Target, an SCP domain-containing protein from Halorubrum sp. 48-1-W: MTASVGAVMNRRSALVVGATALAGCLAEADRGHQPREAEAEAHELINDARTEAGVAPVDVTDALTSAAREHSRDMLAREYYSHTTPEGDDASDRAGCSAGEILHRGEAGRMKNEGGDGVWYTYRPEELAGYVVEGWTLSSRHREILEAPRWQGVGVGVAIGDDDRFFATAVFC

Starting nanobody, numbered sequentially along the chain: QVQLVESGGGLVQVGGSLRLSCVVSGSIFSTKRMGWYRQAPGKRREMVADITHRGRTYYAGSVKGRFTISRDNAKKTSYLQMNNVKPEDTGVYYCRLGYIKEYWGQGTQVTVSS

Backbone model:
């Protein structure tokens, strides 16, 4: 089965981040978004999760990275959240292979844990990547794709807007 | 069935040391943020220390320089080393797992006596 199931993103989309200690420790210069570093961190975390599941790591490819970035940027620019573009193109069309795809959206400058008493910023790339990959592993459908043994490669694309909205895409082949 | 089990609590004299442990089962550990929180009677639960999946640490001002959080991914365990403890450190200490979904332990009592 091609992993074409779109993510239901209700739990991820309205995040508020503001751990008092984190807010007090972050200089305004440190609030700059670093989507390229978040992409690299997410790749490492994807492989950490795969290793813990007993499956082989996946290598980054330029083609899959370009496909993932293109989709994240398109979702941000045209304000939709779907595996399929408004024109009907899916992950396999973008990647040029029988691809699996997982998506995440949220607010990069704000994060609030589910039901908890802590609030964290996601400005640091490792924290954004941790948040995104955790979202993928919490969903059985996303986790199944992320941990599928058949993949050889991956690309991660993160797009972050001026309003701190972000979209993240991982494409596997 | 994610479970977090704290241990290492107990009675400790002012100025003494204590090491708390939190063992996690039923969840991936290496990709997740860990934290330690505490609650004194009649007060709200407060953050004590926090550690990201990559080992970056954060501390409440009241414990900075005295407490150290660490993690061992192979053992799925987080530690809180409490040095030079003070009476205000008395409370129930809870460990926490997750960036998004919070998993909490049942807590371990720390009592600082003079």
């Amino acid at each position: 089965m091609t992993a074409s199931v779109g993510a239901v993103m209700n739990r991820r989309s309205a995040l508020v981040v503001g751990a008092t200690a984190l807010a007090g420790c972050l200089a305004e210069a440190d609030r700059g978004h670093q989507p390229r570093e978040a992409e690299a961190e997410a790749h490492e975390l994807i492989n950490d999760a795969r290793t813990e599941a007993g499956v082989a790591p996946v290598d980054v490819t330029d083609a899959l990275t370009s496909a993932a970035r293109e989709h994240s940027r398109d979702m941000l620019a045209r304000e939709y959240y779907s595996h399929t573009t408004p024109e009907g193109d899916d992950a396999s069309d973008r990647a040029g292979c029988s691809a699996g795809e997982i998506l995440h959206r949220g607010e990069a400058g704000r994060m609030k844990n589910e039901g908890g008493d802590g609030v964290w910023y996601t400005y640091r790339p490792e924290e954004l990547a941790g948040y995104v990959v955790e979202g993928w592993t919490l969903s059985s459908r996303h986790r199944e794709i992320l941990e599928a043994p058949r993949w050889q490669g991956v690309g991660v694309g993160v797009a972050i807007g001026d309003d701190d909205r972000f979209f993240a895409t991982a494409v596997f082949c | 069935q994610v479970q977090l089990v704290e241990s290492g609590g107990g009675l400790v004299q002012v100025g003494g040391s204590l090491r708390l442990s939190c063992v996690v089962s039923g969840s991936i550990f290496s990709t997740k943020r860990m934290g330690w929180y505490r609650q004194a009677p009649g007060k709200r639960r407060e953050m004590v220390a926090d550690i990201t999946h990559r080992g970056r640490t954060y501390y409440a001002g009241s414990v900075k320089g005295r407490f150290t959080i660490s993690r061992d991914n192979a053992k799925k365990t987080s530690y809180l080393q409490m040095n030079n403890v003070k009476p205000e450190d008395t409370g129930v200490y809870y460990c926490r797992l997750g960036y998004i979904k919070e998993y909490w332990g049942q807590g371990t009592q720390v009592t600082v006596s003079s």

All structures and binding effects described here come from computation, not from measurement.

## Candidate 1: H53F

Problem: In the binder's CDR2, H53 rests against target L45 and E126. Classify the predicted effect of H53F on binding as increased, decreased or unchanged.

Solution: Decreased, by a wide margin. The model finds no reliable placement for the binder, so there are no new contacts to inspect. Histidine's compact, polar ring may suit this partly acidic spot better than a larger, nonpolar one. The starting design remains the running best.

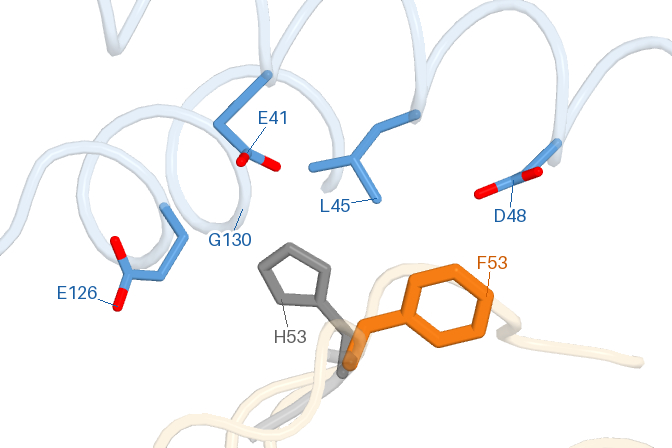
H53F near target E41, L45 and E126, with the old side chain gray, the new one orange and target residues blue. Here and below, any dashes link polar atoms that lie close in one sampled model; some don't hold up in repeat predictions, and the text doesn't count them.

## Candidate 2: I100L

Problem: Binder I100, in CDR3, touches target Y131, E134 and L138, and its backbone hydrogen-bonds to E134. Would you expect I100L to be a gain or a loss for binding?

Solution: Seemingly neither; the prediction is a wash. Leucine keeps all those contacts, although binder K101 slips off target L138. The two similarly sized hydrophobic side chains appear interchangeable here, and I100 stays.

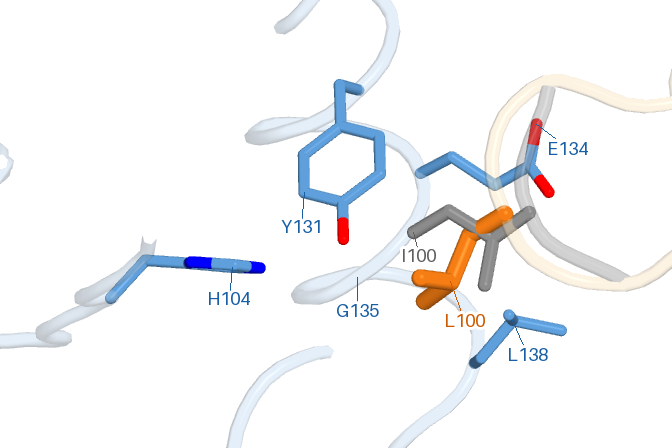
I100L beside target Y131, E134 and L138.

## Candidate 3: I28K and T31H

Problem: In CDR1, binder I28 lies against target A49 and E52, and binder T31 against target L45. Assess whether I28K with T31H is likely to gain or lose affinity.

Solution: Likely to lose a great deal of predicted affinity. No dependable complex emerges. A charged lysine and a polar ring may fit poorly over the target's alanine and leucine, but the effects cannot be separated. Neither substitution is kept.

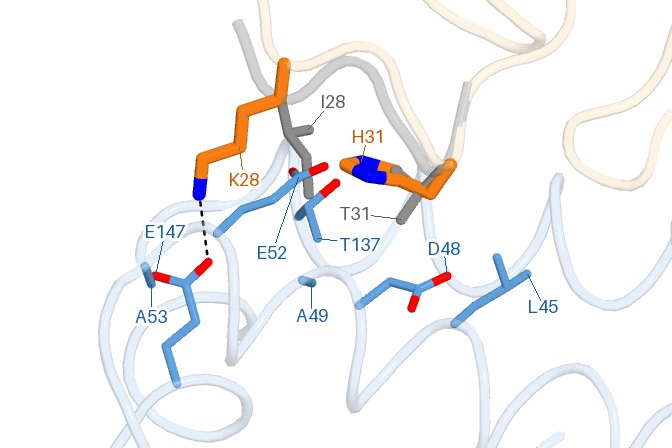
I28K and T31H near target L45, D48, A49 and E52.

## Candidate 4: R54K

Problem: Binder R54, in CDR2, forms salt bridges with target E41 and E44 and touches E126. Rate R54K as positive, negative or null for predicted affinity.

Solution: Null, most likely. Lysine preserves both salt bridges and the E126 contact, and also leans on E41. Either long, positive side chain seems able to serve these glutamates. The running best is unchanged.

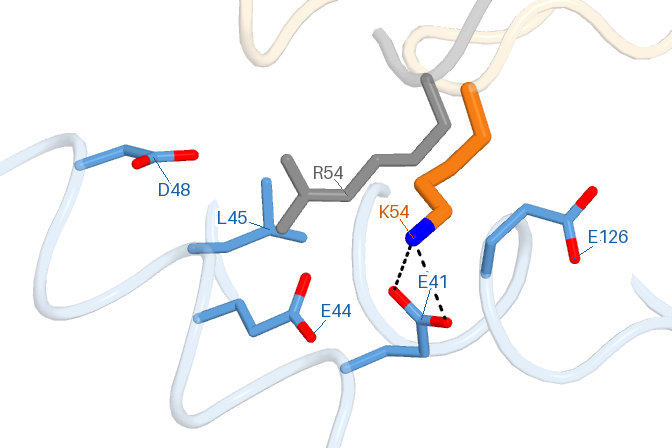
R54K with target E41, E44 and E126.

## Candidate 5: E102W

Problem: Binder E102, in CDR3, makes no lasting contact with the target. Rank E102W against the running best: which is predicted to bind more strongly?

Solution: The variant appears far stronger. Tryptophan settles against target loop residues N113, G118 and W120, and binder K32 gains a salt bridge with target E134. The broad ring probably covers surface that glutamate leaves unused, and removing a negative charge may also help against so acidic a target. This becomes the running best.

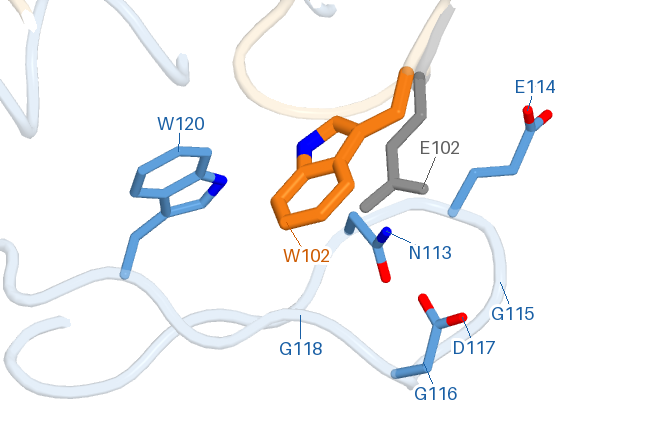
E102W beside target N113, G118 and W120.

## Candidate 6: K32Q and I100Y

Problem: Binder K32, in CDR1, now pairs with target E134. Binder I100 touches target Y131, E134 and L138, while its backbone hydrogen-bonds to E134 and to the backbone of E114. Claim: K32Q with I100Y is a better binder than the running best. Agree or disagree?

Solution: Agree, it is predicted to bind better. The binder shifts, and Q32 replaces the salt bridge with a hydrogen bond to E134. Y100 keeps both backbone bonds and touches target H104, E114, Y131, E134 and G135, leaving L138. The ring's wider reach may help, though neither substitution is tested alone. Both join the running best.

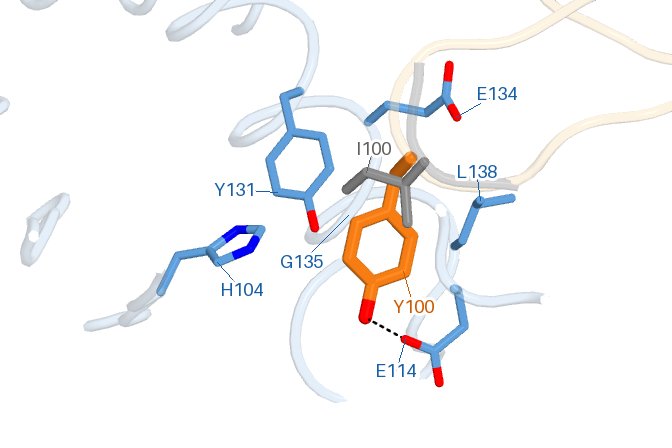
I100Y near target H104, E114, Y131 and G135, with the old binder laid onto the new pose.

## Candidate 7: T31L and R54Y

Problem: Binder T31 touches target L45 and D48. Binder R54 lies against target E41 and E126, with salt bridges to E41 and E44. Classify the predicted effect of T31L with R54Y as increased, decreased or unchanged binding.

Solution: Increased. The binder shifts again: L31 only grazes target L45, A49 and T137, Y54 rests on E126, and binder I28 gains target T137. The lost salt bridges are evidently dispensable in this combination. A better overall seating may explain the gain, since the new side chains' own contacts are sparse. Both substitutions are carried forward.

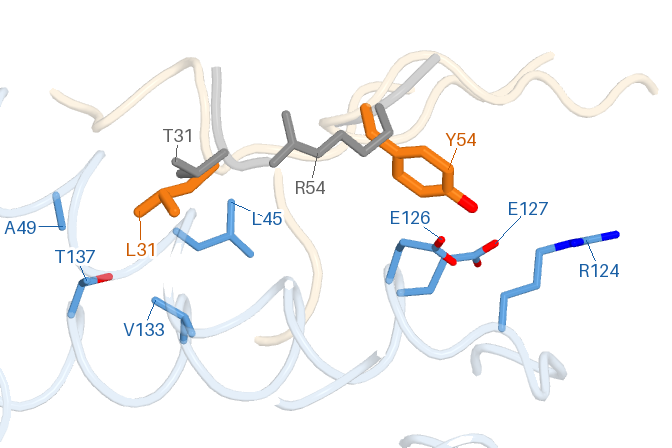
T31L and R54Y near target L45, A49, E126 and T137.

## Candidate 8: S30K and Y99R

Problem: Binder S30, in CDR1, just brushes target D48. Binder Y99, in CDR3, lies across target E127, G130 and Y131, and its backbone hydrogen-bonds to W120 and E134. Would you expect S30K with Y99R to be a gain or a loss?

Solution: Seemingly a heavy loss in predicted binding, with no trustworthy placement of the binder. Added positive charge is no guarantee, even on an acidic surface. Removing the well-connected tyrosine is a plausible cause, though S30K may contribute. The pair is dropped.

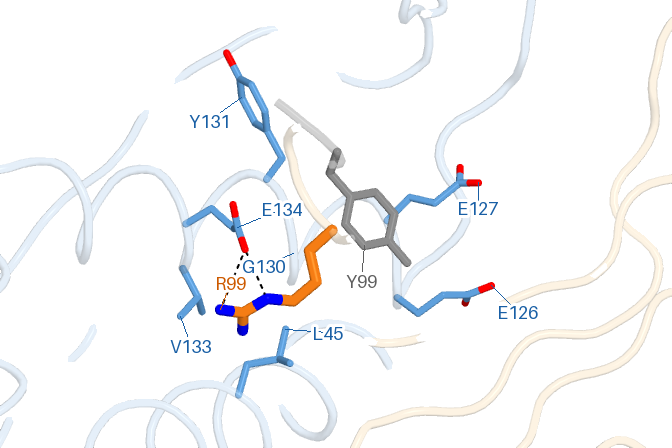
Y99R near target E127, G130, Y131 and E134.

## Candidate 9: Y99L and Y100I

Problem: Binder Y99 covers target E127, G130 and Y131, while binder Y100 touches target E114, Y131 and G135. Assess whether Y99L with Y100I is likely to gain or lose affinity.

Solution: Likely to lose much of its predicted affinity. L99 touches target M111, W120 and Y131, but loses E127, G130 and the backbone bond to W120. I100 returns to target Y131, E134 and L138. Binder S30 gains a hydrogen bond to target D48, while binder Y58 no longer leans on target E127. Branched side chains may not replace these flat rings, although their shares of the loss are unknown. Both tyrosines stay.

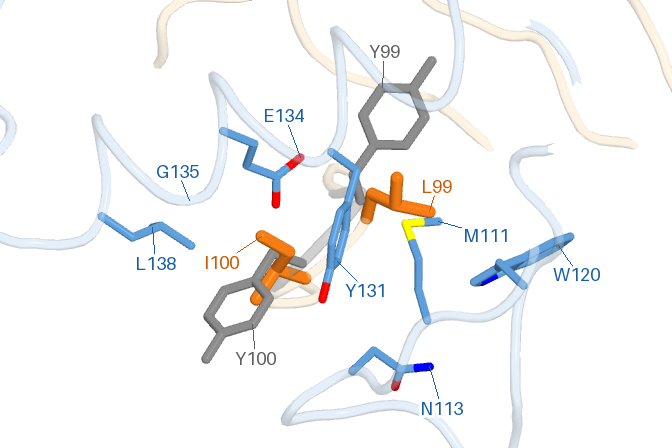
Y99L and Y100I among target M111, W120, Y131, E134 and L138.

## Candidate 10: L31F

Problem: Binder L31 makes only light contact with target L45, A49 and T137. Rate L31F as positive, negative or null for predicted affinity.

Solution: Negative, most likely. Phenylalanine presses against target L45, A49 and E134, and binder Q32 also settles against E134, but binder I28 loses target T137. The bulkier ring may improve its own contacts at the expense of the loop's fit. L31 is retained.

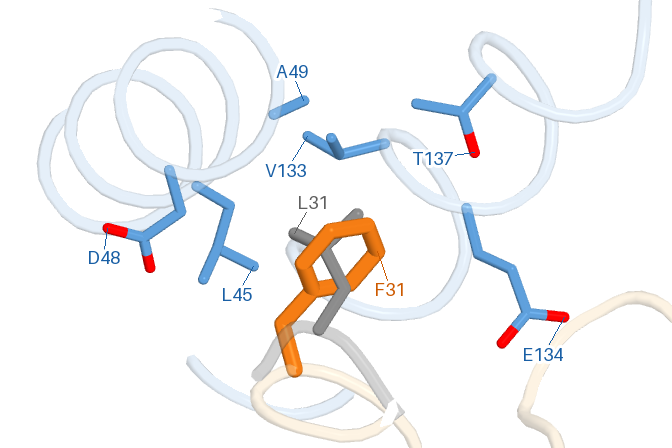
L31F near target L45, A49, E134 and T137.

## Candidate 11: H53K and Y99N

Problem: Binder H53 now hydrogen-bonds to target E41 as well as touching L45 and E126. Binder Y99 spans target E127, G130 and Y131. Rank H53K with Y99N against the running best.

Solution: The running best is predicted to bind far more strongly. The variant yields no convincing complex. Losing rings from both CDR2 and CDR3 may remove too much shaped contact, and either substitution could be responsible. Neither is adopted.

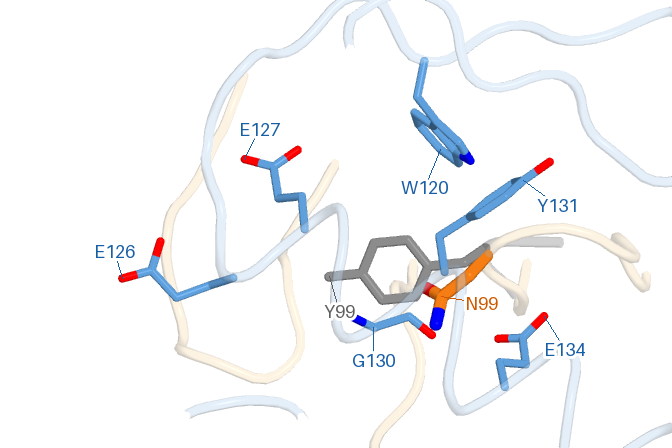
Y99N near target E127, G130 and Y131, with the variant laid onto the earlier design's pose.

## Candidate 12: S30H and Y99I

Problem: Binder S30 skims target D48, and binder Y99 rests on target E127, G130 and Y131. Claim: S30H with Y99I is a better binder than the running best. Agree or disagree?

Solution: Disagree; it is predicted to bind much worse. H30 reaches target D48 and E52. I99 touches target W120, G130 and Y131, but loses E127 and the backbone bond to W120. As the binder shifts, its H53 and Y58 stop resting against target E126 and E127, respectively. Tyrosine may help hold CDR2 in position, though S30H clouds that inference. The running best stands.

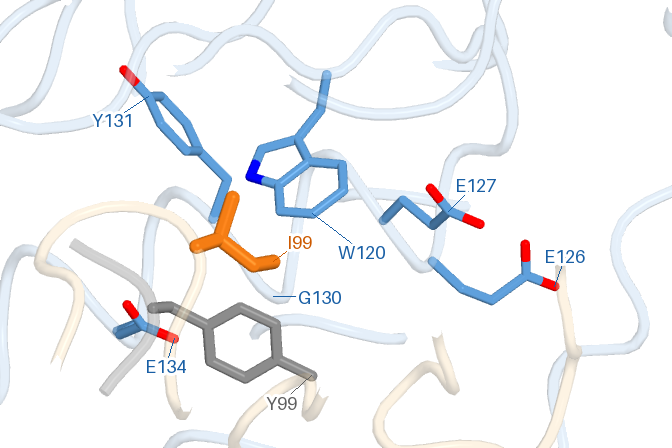
Y99I beside target W120, E127, G130 and Y131.

## Candidate 13: S30G and K101L

Problem: Binder S30 lightly contacts target D48. Binder K101, in CDR3, forms a salt bridge with target E114, touches L138 and hydrogen-bonds to E134 through its backbone. Classify the predicted effect of S30G with K101L as increased, decreased or unchanged binding.

Solution: Sharply decreased. G30 has no persistent contact, and L101 keeps only L138. The binder moves, pulling its I28 off target A49, E52 and T137. New contacts from binder L31, R33 and Y37 to target E52, the E126 backbone and W120, respectively, do not compensate. Both the missing charge and glycine's flexibility could matter. The pair is discarded.

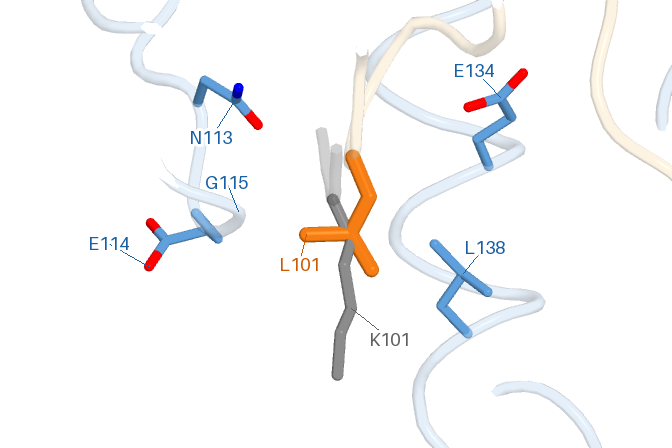
K101L near target E114, E134 and L138.

## Candidate 14: L31S and R33N

Problem: In CDR1, binder L31 grazes target L45, A49 and T137, while binder R33 lies against target W120 and forms a salt bridge with E127. Would you expect L31S with R33N to be a gain or a loss?

Solution: Seemingly a large loss in predicted binding; the model cannot place the binder with confidence. Short, neutral asparagine cannot form arginine's salt bridge, and serine offers little hydrophobic surface. Either could contribute, and neither is kept.

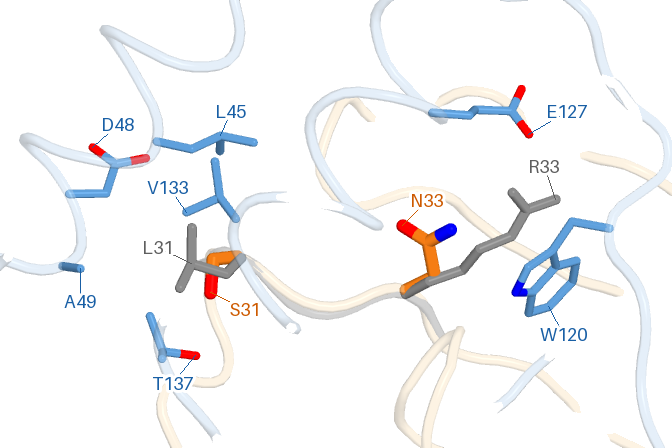
L31S and R33N near target L45, A49, W120 and E127, with the variant laid onto the earlier design's pose.

## Candidate 15: K101L and W102D

Problem: Binder K101 engages target E114, E134 and L138, and binder W102 covers target N113, G118 and W120. Assess whether K101L with W102D is likely to gain or lose affinity.

Solution: Likely to lose heavily in predicted affinity, with no credible binding arrangement. The pair removes a positive charge and a large ring while adding an acid near an acidic target loop. That fits the earlier benefit of E102W, but K101L may share the blame. K101 and W102 remain.

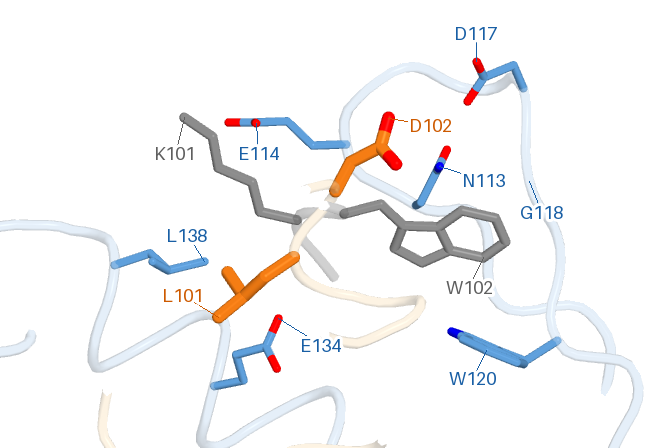
K101L and W102D near target N113, E114, D117 and W120, with the variant laid onto the earlier design's pose.

## Candidate 16: T52K

Problem: Binder T52, in CDR2, sits against target E127. Rate T52K as positive, negative or null for predicted affinity.

Solution: Negative, most likely. Lysine keeps the contact and forms a salt bridge with E127. However, binder R33 loses its own bridge to that glutamate, and binder Y58 loses both its hydrogen bond and its close fit there. The longer side chain appears to displace partners that already serve E127 well. T52 stays.

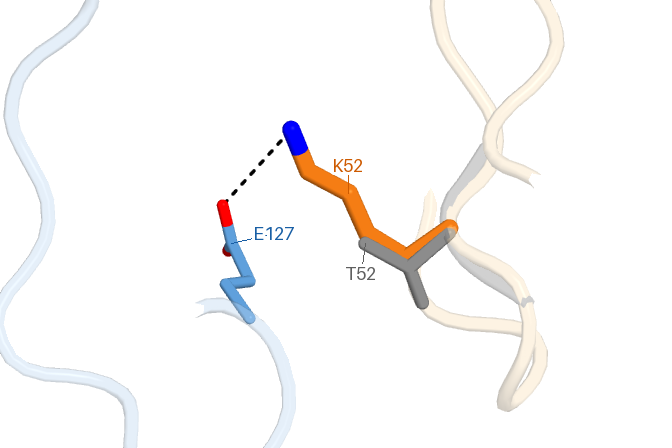
T52K beside target E127.

## Candidate 17: Y99D

Problem: Binder Y99 lies over target E127, G130 and Y131, with backbone hydrogen bonds to W120 and E134. Rank Y99D against the running best.

Solution: The running best is predicted to bind much more strongly. D99 touches W120 and Y131 and keeps the backbone bond to E134, but loses E127, G130 and the bond to W120. Binder Q32 settles against target E134, while binder R33 leaves target W120. Aspartate's charge near E134 probably adds repulsion, yet the poor showing of uncharged replacements, albeit in pairs, suggests that losing the ring matters too. Y99 is retained.

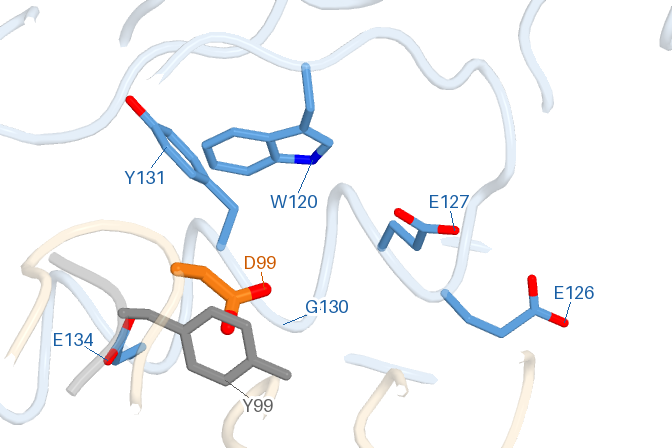
Y99D near target W120, Y131 and E134.

## Candidate 18: L31V and H53Y

Problem: Binder L31 brushes target L45, A49 and T137. Binder H53 hydrogen-bonds to target E41 and touches L45 and E126. Claim: L31V with H53Y is a better binder than the running best. Agree or disagree?

Solution: Disagree; it is predicted to bind far worse, and its position on the target is uncertain. Together with H53F, this suggests that a larger ring suits position 53 poorly, although L31V is not tested separately. Neither substitution is carried forward.

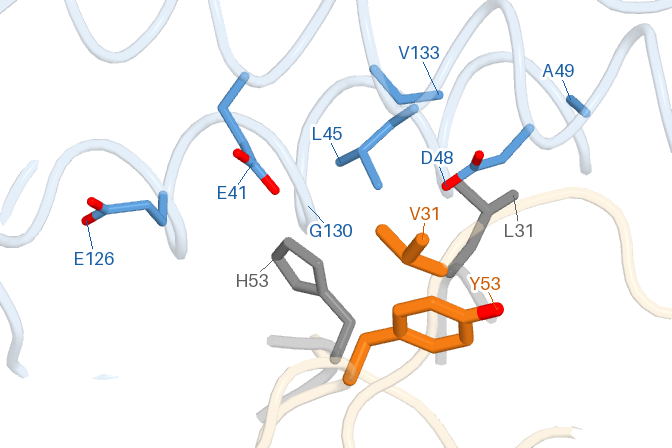
L31V and H53Y near target E41, L45, A49 and E126, with the variant laid onto the earlier design's pose.

## What the predictions favor

The overall best is candidate 7, carrying T31L, K32Q, R54Y, I100Y and E102W. It has a confidently modelled interface and is predicted to bind far better than the starting design.

Its sequence: QVQLVESGGGLVQVGGSLRLSCVVSGSIFSLQRMGWYRQAPGKRREMVADITHYGRTYYAGSVKGRFTISRDNAKKTSYLQMNNVKPEDTGVYYCRLGYYKWYWGQGTQVTVSS

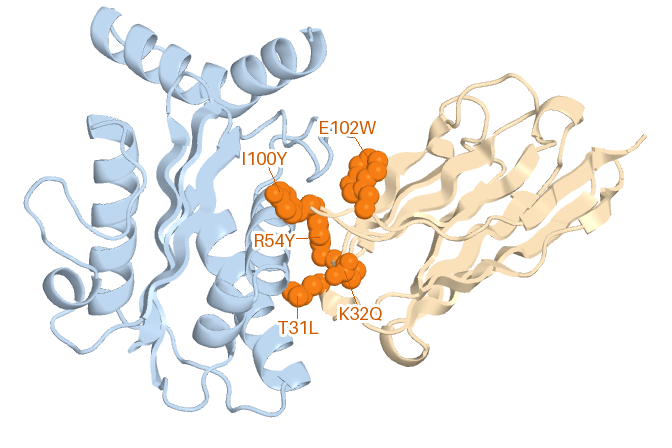
The final complex, with the target pale blue, the binder pale orange and the side chains that differ from the start as orange spheres.

The predictions favor an aromatic CDR3. Binder Y99 spans target E127, G130 and Y131, Y100 reaches E114, Y131 and G135, and W102, the clearest single improvement, covers N113, G118 and W120. Binder K101 supplies a positive partner for target E114, and the backbone of binder residues 99 to 101 hydrogen-bonds to target E134.

In the other loops, the predictions favor keeping histidine at binder position 53, against target E41, L45 and E126, and a small threonine at 52, leaving room for binder R33 and Y58 to engage target E127. Hydrophobic binder I28 and medium-sized L31 face the target's A49 and T137, while framework K76 pairs with target E52. Position 54 is more permissive, accepting lysine or, alongside T31L, tyrosine.

They disfavor replacing binder Y99, placing larger rings at 53 or phenylalanine at 31, and putting acids at 99 or 102. Although the target is acidic, an extra positive charge is not enough in itself, especially where it displaces an existing partner.